# Mutating a minibinder against the MAGE domain of MAGE-B18

The starting design is an 85-residue helical minibinder that sits against a largely helical surface of the MAGE domain of human melanoma-associated antigen B18.

Target sequence: LNKKVVSLVHFLLQKYETKEPITKGDMIKFVIRKDKCHFNEILKRASEHMELALGVDLKEVDPIRHYYAFFSKLDLTYDETTSDEEKIPKTGLLMIALGVIFLNGNRAPEEAVWEIMNMMGVYADRKHFLYGDPRKVMTKDLVQLKYLEYQQVPNSDPPRYEFLWGPRAHAETSKMKVLEFVAKIHDTVPSAFPSCYEEA

Starting binder: MSRRRLIIAALIVAVAMYLRAEDDSEFRSYLLGEIRFFLLQLQGDSIFFGISEEELEEEIRRVLKEEGGYSDEQAEKTLSIIYGR

Co-folded model of the target and the binder:
Amino acid sequence: LNKKVVSLVHFLLQKYETKEPITKGDMIKFVIRKDKCHFNEILKRASEHMELALGVDLKEVDPIRHYYAFFSKLDLTYDETTSDEEKIPKTGLLMIALGVIFLNGNRAPEEAVWEIMNMMGVYADRKHFLYGDPRKVMTKDLVQLKYLEYQQVPNSDPPRYEFLWGPRAHAETSKMKVLEFVAKIHDTVPSAFPSCYEEA
Amino acid sequence: MSRRRLIIAALIVAVAMYLRAEDDSEFRSYLLGEIRFFLLQLQGDSIFFGISEEELEEEIRRVLKEEGGYSDEQAEKTLSIIYGR
């Protein structure tokens, strides 16, 4: 049940961000599933955490269709602007990918990138609370935005793919910034990666 | 709500759950993993946009106090858990 409470909090946070309708049916279908007999307990616990973190109260506003809505306790508009930044690169994920690519000599086998992502709980074939469809984000969205290049390794049979930095990554960040982030992941300093440090 | 603010919200909730899970060491360990992951996302985003670690910490403190209603003491306790202090 504890992990279902966490999962429901993530679902509710996502709905709060997107301002999408929230129904009991969707909460059961996508989050609670087999534990639907515990729906009221899981929802109560998740709602308490939402109140603590955001100062909002989640209430059933249509008991016939089982719709829920958030109500601010301060009765103030939290954020009048729905950000179009959902179309902006998911920079935390991008920075991880750029780091893996840099550490692999500026081109990384797709498998090497996914190995690191998997260690962080991000899987190509699983929906993720922050990233939605990580395979699409990595191989389509970030490539379309020109932050990454995703290409077949020459002469590979069966076909294997690799990631490189895209032109927008080169323009909008730097190898030194990416190395700073990599060093932070490893609890060290950029100079602990001598080859990459000299290149940056 | 921006993606950055969503991650801050998720981070705050993870710490709150961590504090309430005193007798469940496996669940606390799971939540610490979540806390580290969310902090790393914010740090990567911050480095990308040239936001310092001090600015990130102050942003989280501001959210805790101004949006979450945390006291100074509660906010500092939350930050100490986030940063492993």
């Amino acid at each position: 049940l504890n992990k279902k409470v966490v999962s429901l909090v993530h679902f509710l946070l996502q709905k709060y961000e997107t301002k999408e309708p929230i129904t009991k049916g969707d909460m059961i279908k996508f989050v609670i599933r087999k534990d639907k007999c515990h729906f009221n307990e899981i929802l109560k616990r998740a709602s308490e955490h939402m109140e603590l973190a955001l100062g909002v109260d989640l209430k059933e506003v249509d008991p016939i269709r089982h719709y829920y809505a958030f109500f601010s306790k301060l009765d103030l508009t939290y954020d009048e602007t729905t950000s179009d930044e959902e179309k902006i690169p998911k920079t935390g994920l991008l920075m991880i990918a750029l780091g893996v690519i840099f550490l692999n000599g500026n081109r990384a086998p797709e498998e090497a990138v996914w190995e690191i992502m998997n260690m962080m709980g991000v899987y190509a074939d699983r929906k993720h609370f922050l990233y939605g469809d990580p395979r699409k984000v990595m191989t389509k969205d970030l490539v379309q935005l020109k932050y990454l290049e995703y290409q077949q390794v020459p002469n590979s049979d069966p076909p294997r793919y690799e990631f490189l930095w895209g032109p927008r990554a080169h323009a909008e960040t730097s190898k030194m910034k990416v190395l700073e982030f990599v060093a932070k992941i490893h609890d060290t300093v950029p100079s602990a990666f001598p080859s990459c440090y000299e290149e940056a | 709500m921006s993606r950055r603010r969503l991650i801050i919200a998720a981070l705050i909730v993870a710490v709150a759950m961590y504090l309430r899970a005193e007798d469940d060491s496996e669940f606390r360990s799971y939540l610490l993993g979540e806390i580290r992951f969310f902090l790393l996302q914010l740090q990567g985003d911050s480095i990308f946009f040239g936001i310092s670690e001090e600015e990130l910490e102050e942003e989280i403190r501001r959210v805790l106090k101004e949006e979450g209603g945390y006291s100074d003491e509660q906010a500092e306790k939350t930050l100490s858990i986030i940063y492993g202090r």

The binder's first helix lays nonpolar side chains along target Val9, Leu13, Ala53 and Leu54. Its second runs from target Asn2, past Phe129, to Thr91, Met95 and Phe181, while its third makes a salt bridge to target Lys184. All structures and outcomes here are computed predictions, and none comes from an experiment.

1. What happens when A10Y, M17I, Y30W and F37H arrive together? The set is computed to be strongly unfavorable, and the starting design stays. Originally, binder Ala10 meets target Phe129, binder Met17 and Tyr30 share target Val6, and binder Phe37 nestles among target Met120, Val122, His128 and Tyr131. The mutant cannot be placed reliably. Crowding at position 10 or lost nonpolar contact at 37 could be responsible, but neither is tested alone.

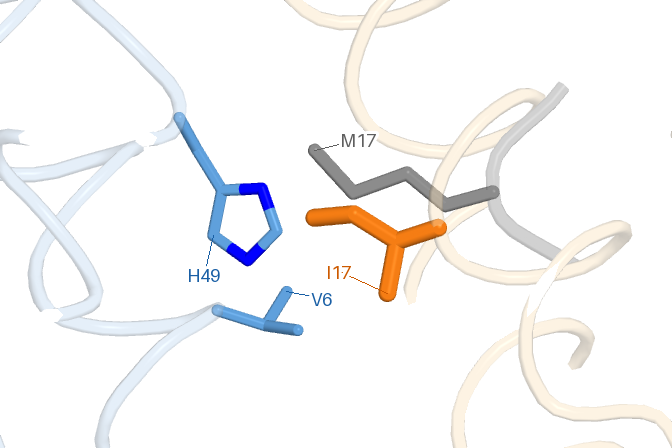
M17I near target Val6 and His49, with the old binder laid onto the new pose, the old side chain gray, the new one orange and target residues blue. Each close-up shows one of several predicted models, with close polar atoms joined by dashes; some don't hold up in repeat predictions, and the text doesn't count them.

2. What does F27L do in the second helix? It comes out neutral and is not kept. Binder Phe27 touches target Asn2 and Val6, whereas the smaller leucine reaches only Asn2. In this setting the ring seems dispensable.

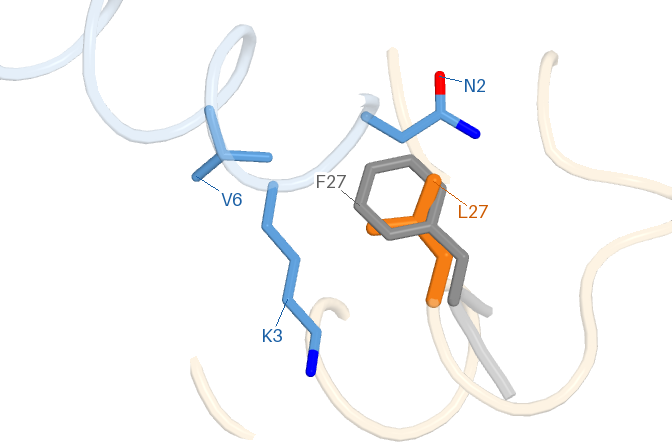
F27L beside target Asn2, Lys3 and Val6.

3. How does E67M fare in the third helix? It is computed to be favorable and gives the best design so far. The glutamate only grazes target Leu54, Gly55 and Tyr78, while methionine settles against target Tyr16 and Leu54. Binder Ile12 also picks up that leucine. A flexible, uncharged chain plausibly suits this greasy patch.

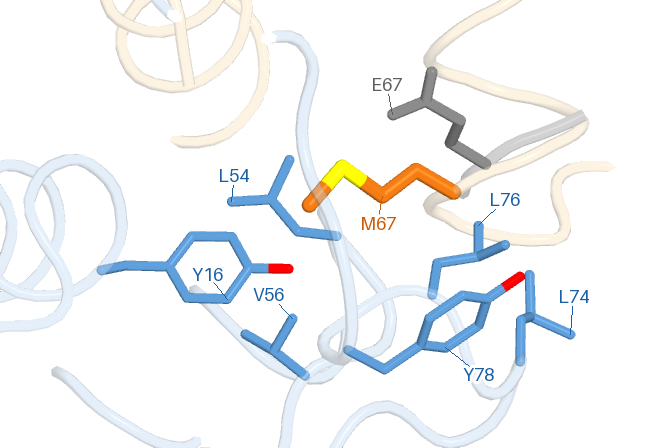
E67M among target Tyr16, Leu54, Leu74 and Tyr78.

4. What about F48E? The computed effect is strongly unfavorable, so phenylalanine stays. Its ring rests on target Thr91, Met95, Tyr147 and Thr173. Glutamate abandons these for a salt bridge with target Lys90, and lies near the like charge of target Glu172. The ion pair apparently cannot repay the lost packing and added repulsion.

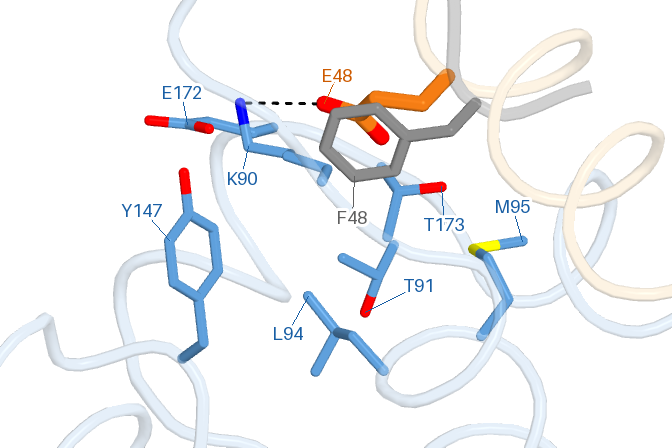
F48E with target Lys90, Thr91, Met95, Tyr147, Glu172 and Thr173.

5. How does F27L behave with binder Met67 in place? This time it is computed to be unfavorable, and it is dropped. Leucine again holds target Asn2 and lets go of Val6. The local change matches step 2, so it does not explain the different result.

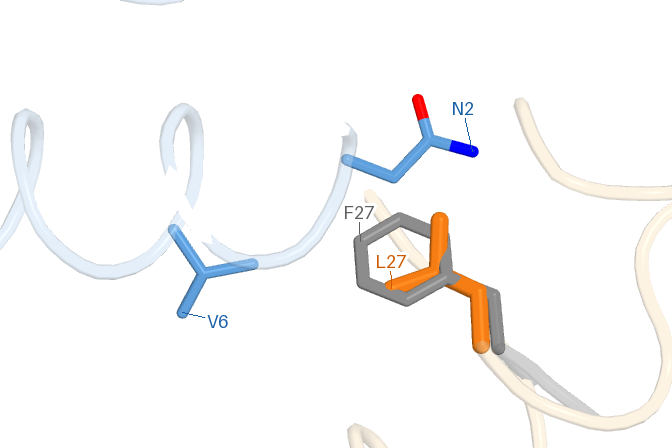
F27L next to target Asn2 and Val6.

6. What comes of combining R3Q, A16V, F27L and D45I? The prediction is favorable, and all four enter the best design so far. Binder Arg3 sits close to the like charge of target Lys90, whereas glutamine hydrogen bonds to that lysine's backbone. Binder Val16 leans on target Leu52 and Ala53, where alanine hardly reaches the surface. Binder Ile45 replaces a hydrogen bond to target Thr91 with packing, and binder Leu27 retains only target Asn2. Relief of repulsion may help, but the credit belongs to the group.

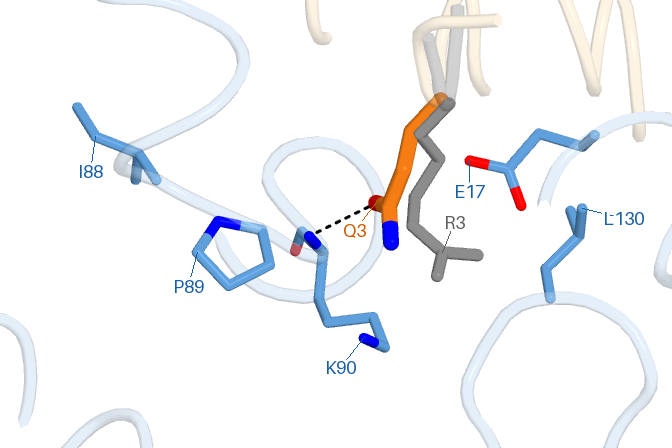
R3Q with target Ile88, Pro89, Lys90 and Leu130.

7. What does the reversal V16A do? It is computed to be neutral, and valine is retained. Alanine loses target Leu52 and only brushes Ala53, suggesting that valine's extra packing is not the main source of the previous gain.

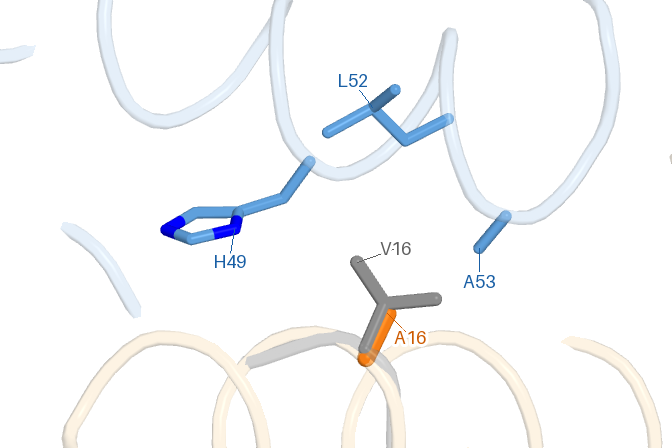
V16A facing target His49, Leu52 and Ala53.

8. How does the design respond to S29R? The prediction is essentially unchanged, so serine stays. Neither side chain keeps a lasting contact with the target, as fits a position outside the interface.

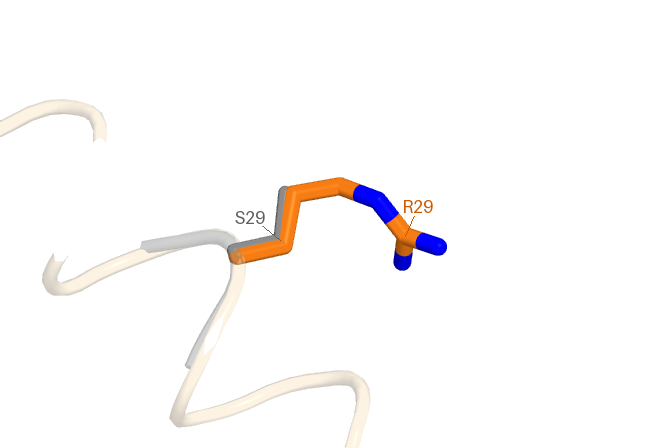
S29R, with no target residue close enough to be drawn.

9. What follows from M17H, L40N, F49K and I51N? Together they are computed to be strongly unfavorable and are discarded. Beforehand, binder Met17 covers target Val6, Val9 and His49, and binder Leu40 meets target Lys184 and Ile185. Binder Phe49 lies across target Asp84, Glu85, Ile88 and Thr91, while binder Ile51 is peripheral. No dependable pose emerges afterward. Losing so much nonpolar surface at once is a likely cause.

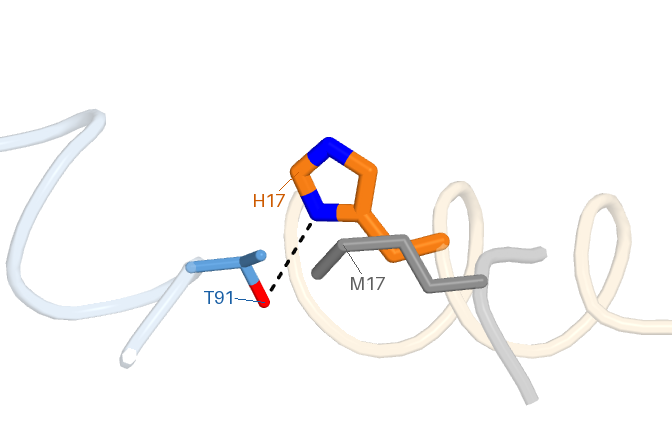
M17H and target Thr91, with the old binder laid onto the new pose.

10. And what of M17N, F38V, F49H and E66Y? The computed result is neutral, and none is carried forward. Binder Asn17 keeps target Val6 and hydrogen bonds to target His49. Binder Val38 only skims target Phe129 and Leu130, which phenylalanine covers. Binder His49 disengages, and position 66 remains marginal. The new hydrogen bond might offset some lost packing, but the contacts do not fully explain this tolerance.

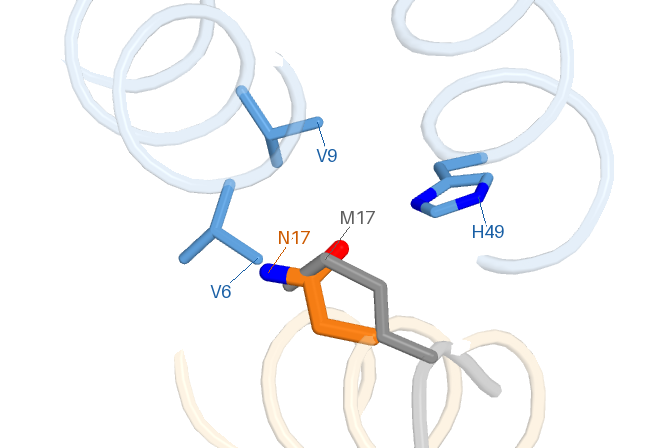
M17N beside target Val6, Val9 and His49.

11. Where do Y30W, E34S, R36Y and G68I lead? This combination is computed to be unfavorable and is set aside. Binder Trp30 still touches target Val6, and binder Ile68 gains packing on target Leu54 and Leu74. However, binder Ser34 loses glutamate's hydrogen bond to target His10, and binder Tyr36 loses arginine's salt bridge to target Asp187. The polar losses may outweigh the added packing.

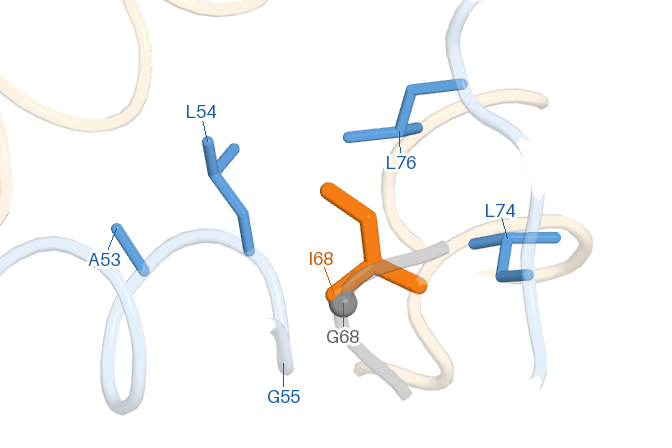
G68I near target Ala53, Leu54, Gly55 and Leu74.

12. What is the effect of Y70L, in a binder loop? It is unfavorable in the prediction, so tyrosine remains. Binder Tyr70 hydrogen bonds to the backbone of target Leu52 and rests on target Ala53. Leucine holds neither, probably because it lacks both the reach and the hydroxyl.

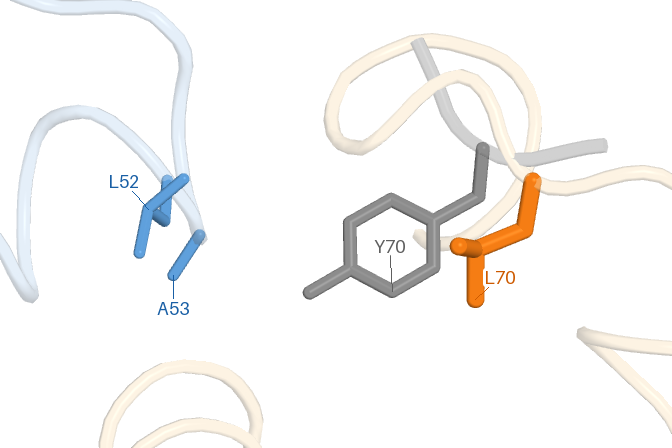
Y70L by target Leu52 and Ala53.

13. How does V16S turn out? It is computed to make little difference, and valine stays. Serine makes only glancing contact with target His49, Leu52 and Ala53. As in step 7, close packing from this position appears optional.

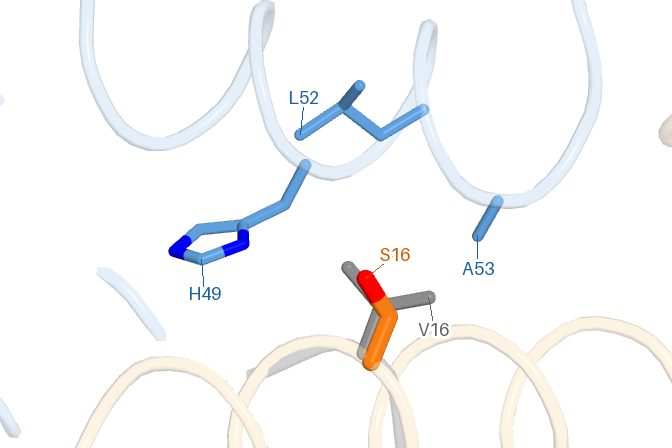
V16S opposite target His49, Leu52 and Ala53.

14. What does R36N do? The mutation is computed to be unfavorable and is not adopted. Binder Arg36 hydrogen bonds to the backbone of target Ile185 and pairs with target Asp187, while the shorter, neutral asparagine does neither. Length and charge probably matter, although these contacts also fade in step 8 without a penalty.

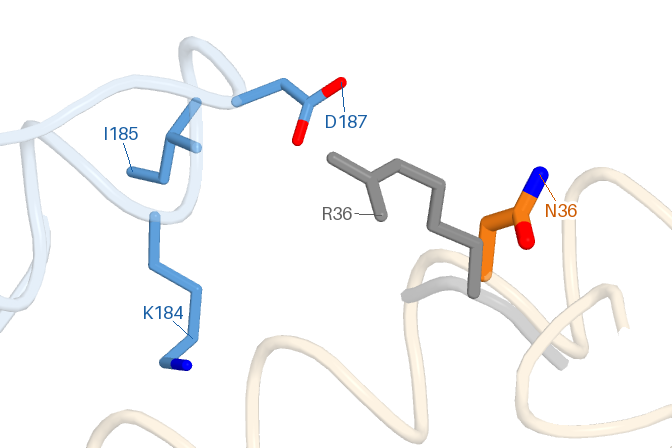
R36N with target Lys184, Ile185 and Asp187.

15. What if M67E restores the original glutamate? The computed outcome is neutral, and methionine is kept. Methionine contacts target Tyr16, Leu54 and Leu76, while glutamate lies against target Leu74 and Leu76, near the like charge of Asp79. The advantage seen in step 3 thus seems to depend on the surrounding sequence.

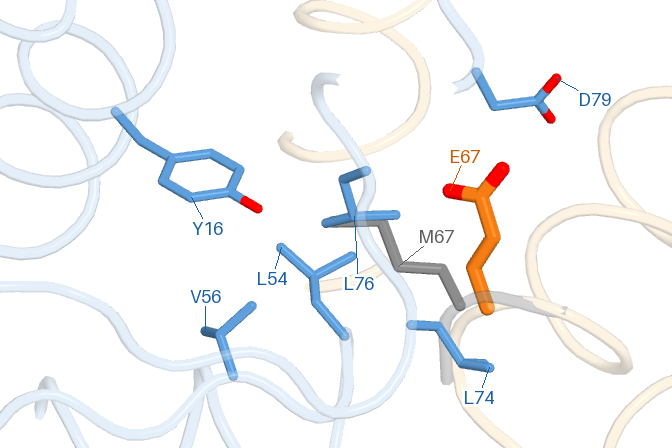
M67E among target Tyr16, Leu54, Leu74, Leu76 and Asp79.

16. How do F49L, E53Y, G68I and G69I perform together? They are computed to be unfavorable, leaving the best design so far unchanged. Binder Leu49 gives up the ring's contacts around target Ile88, and binder Tyr53 trades a salt bridge with target Lys184 for packing. Binder Ile68 and Ile69 reach target Leu74 and Leu54, respectively. Either the lost contacts or strain from replacing glycines at a helix end could be to blame.

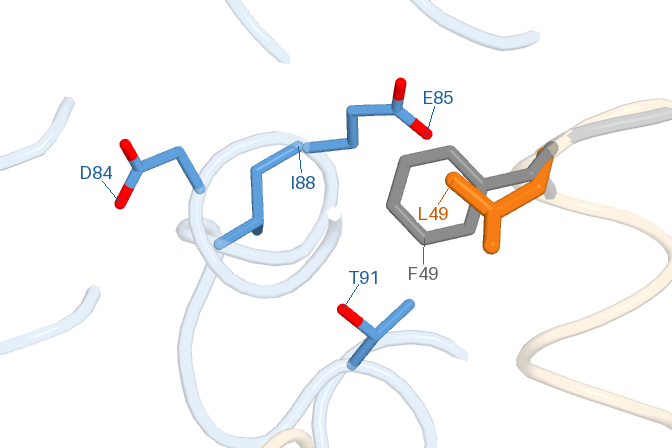
F49L near target Asp84, Glu85, Ile88 and Thr91.

17. What happens with A9R in the first helix? It is computed to be favorable and is kept. Alanine touches only target Leu54. Arginine preserves that contact, lies along target Tyr16 and forms a salt bridge with target Glu17, which binder Ser2 and Arg5 now engage too. Its nonpolar stem and charged tip seem well matched to a greasy patch with an acidic rim.

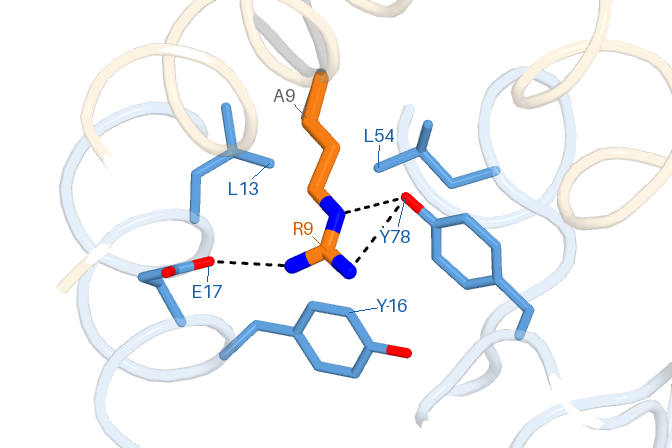
A9R with target Leu13, Tyr16, Glu17, Leu54 and Tyr78.

The best design overall comes from step 17 and carries R3Q, A9R, A16V, F27L, D45I and E67M. It is computed to be far more favorable than the start, with a confidently predicted interface.

Final binder: MSQRRLIIRALIVAVVMYLRAEDDSELRSYLLGEIRFFLLQLQGISIFFGISEEELEEEIRRVLKEMGGYSDEQAEKTLSIIYGR

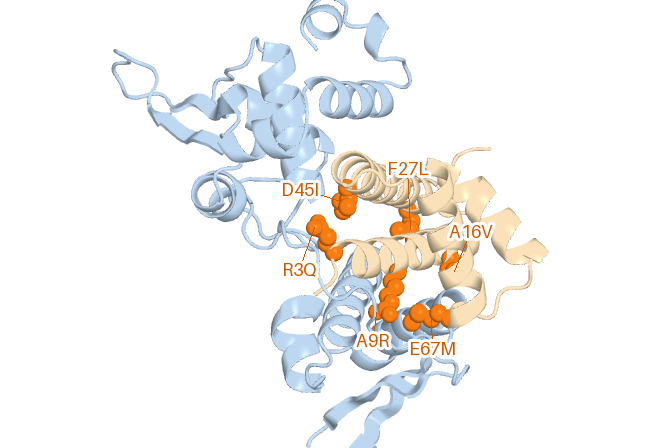
The whole final complex, with the target pale blue, the binder pale orange and side chains that differ from the start as orange spheres.

Against this target, the predictions favor a nonpolar core edged with long polar side chains. Single mutations give the clearest support to an aromatic ring at binder position 48 against target Thr91 and Met95, arginine at 9 toward target Tyr16 and Glu17, arginine at 36 toward target Asp187, and tyrosine at 70 toward the backbone of target Leu52. Methionine at binder position 67 helps in one background, and a neutral glutamine at 3 has support only as part of a group. Binder Leu6, Val13, Phe37 and Ile47 supply broad modelled packing, though none is tested alone, while positions 16 and 29 tolerate the single mutations tried.

The predictions disfavor an acid at binder position 48, a short neutral residue at 36 and leucine at 70. They also argue for caution in replacing several nonpolar contact residues at once, which can leave the binder without a well-defined place on the target.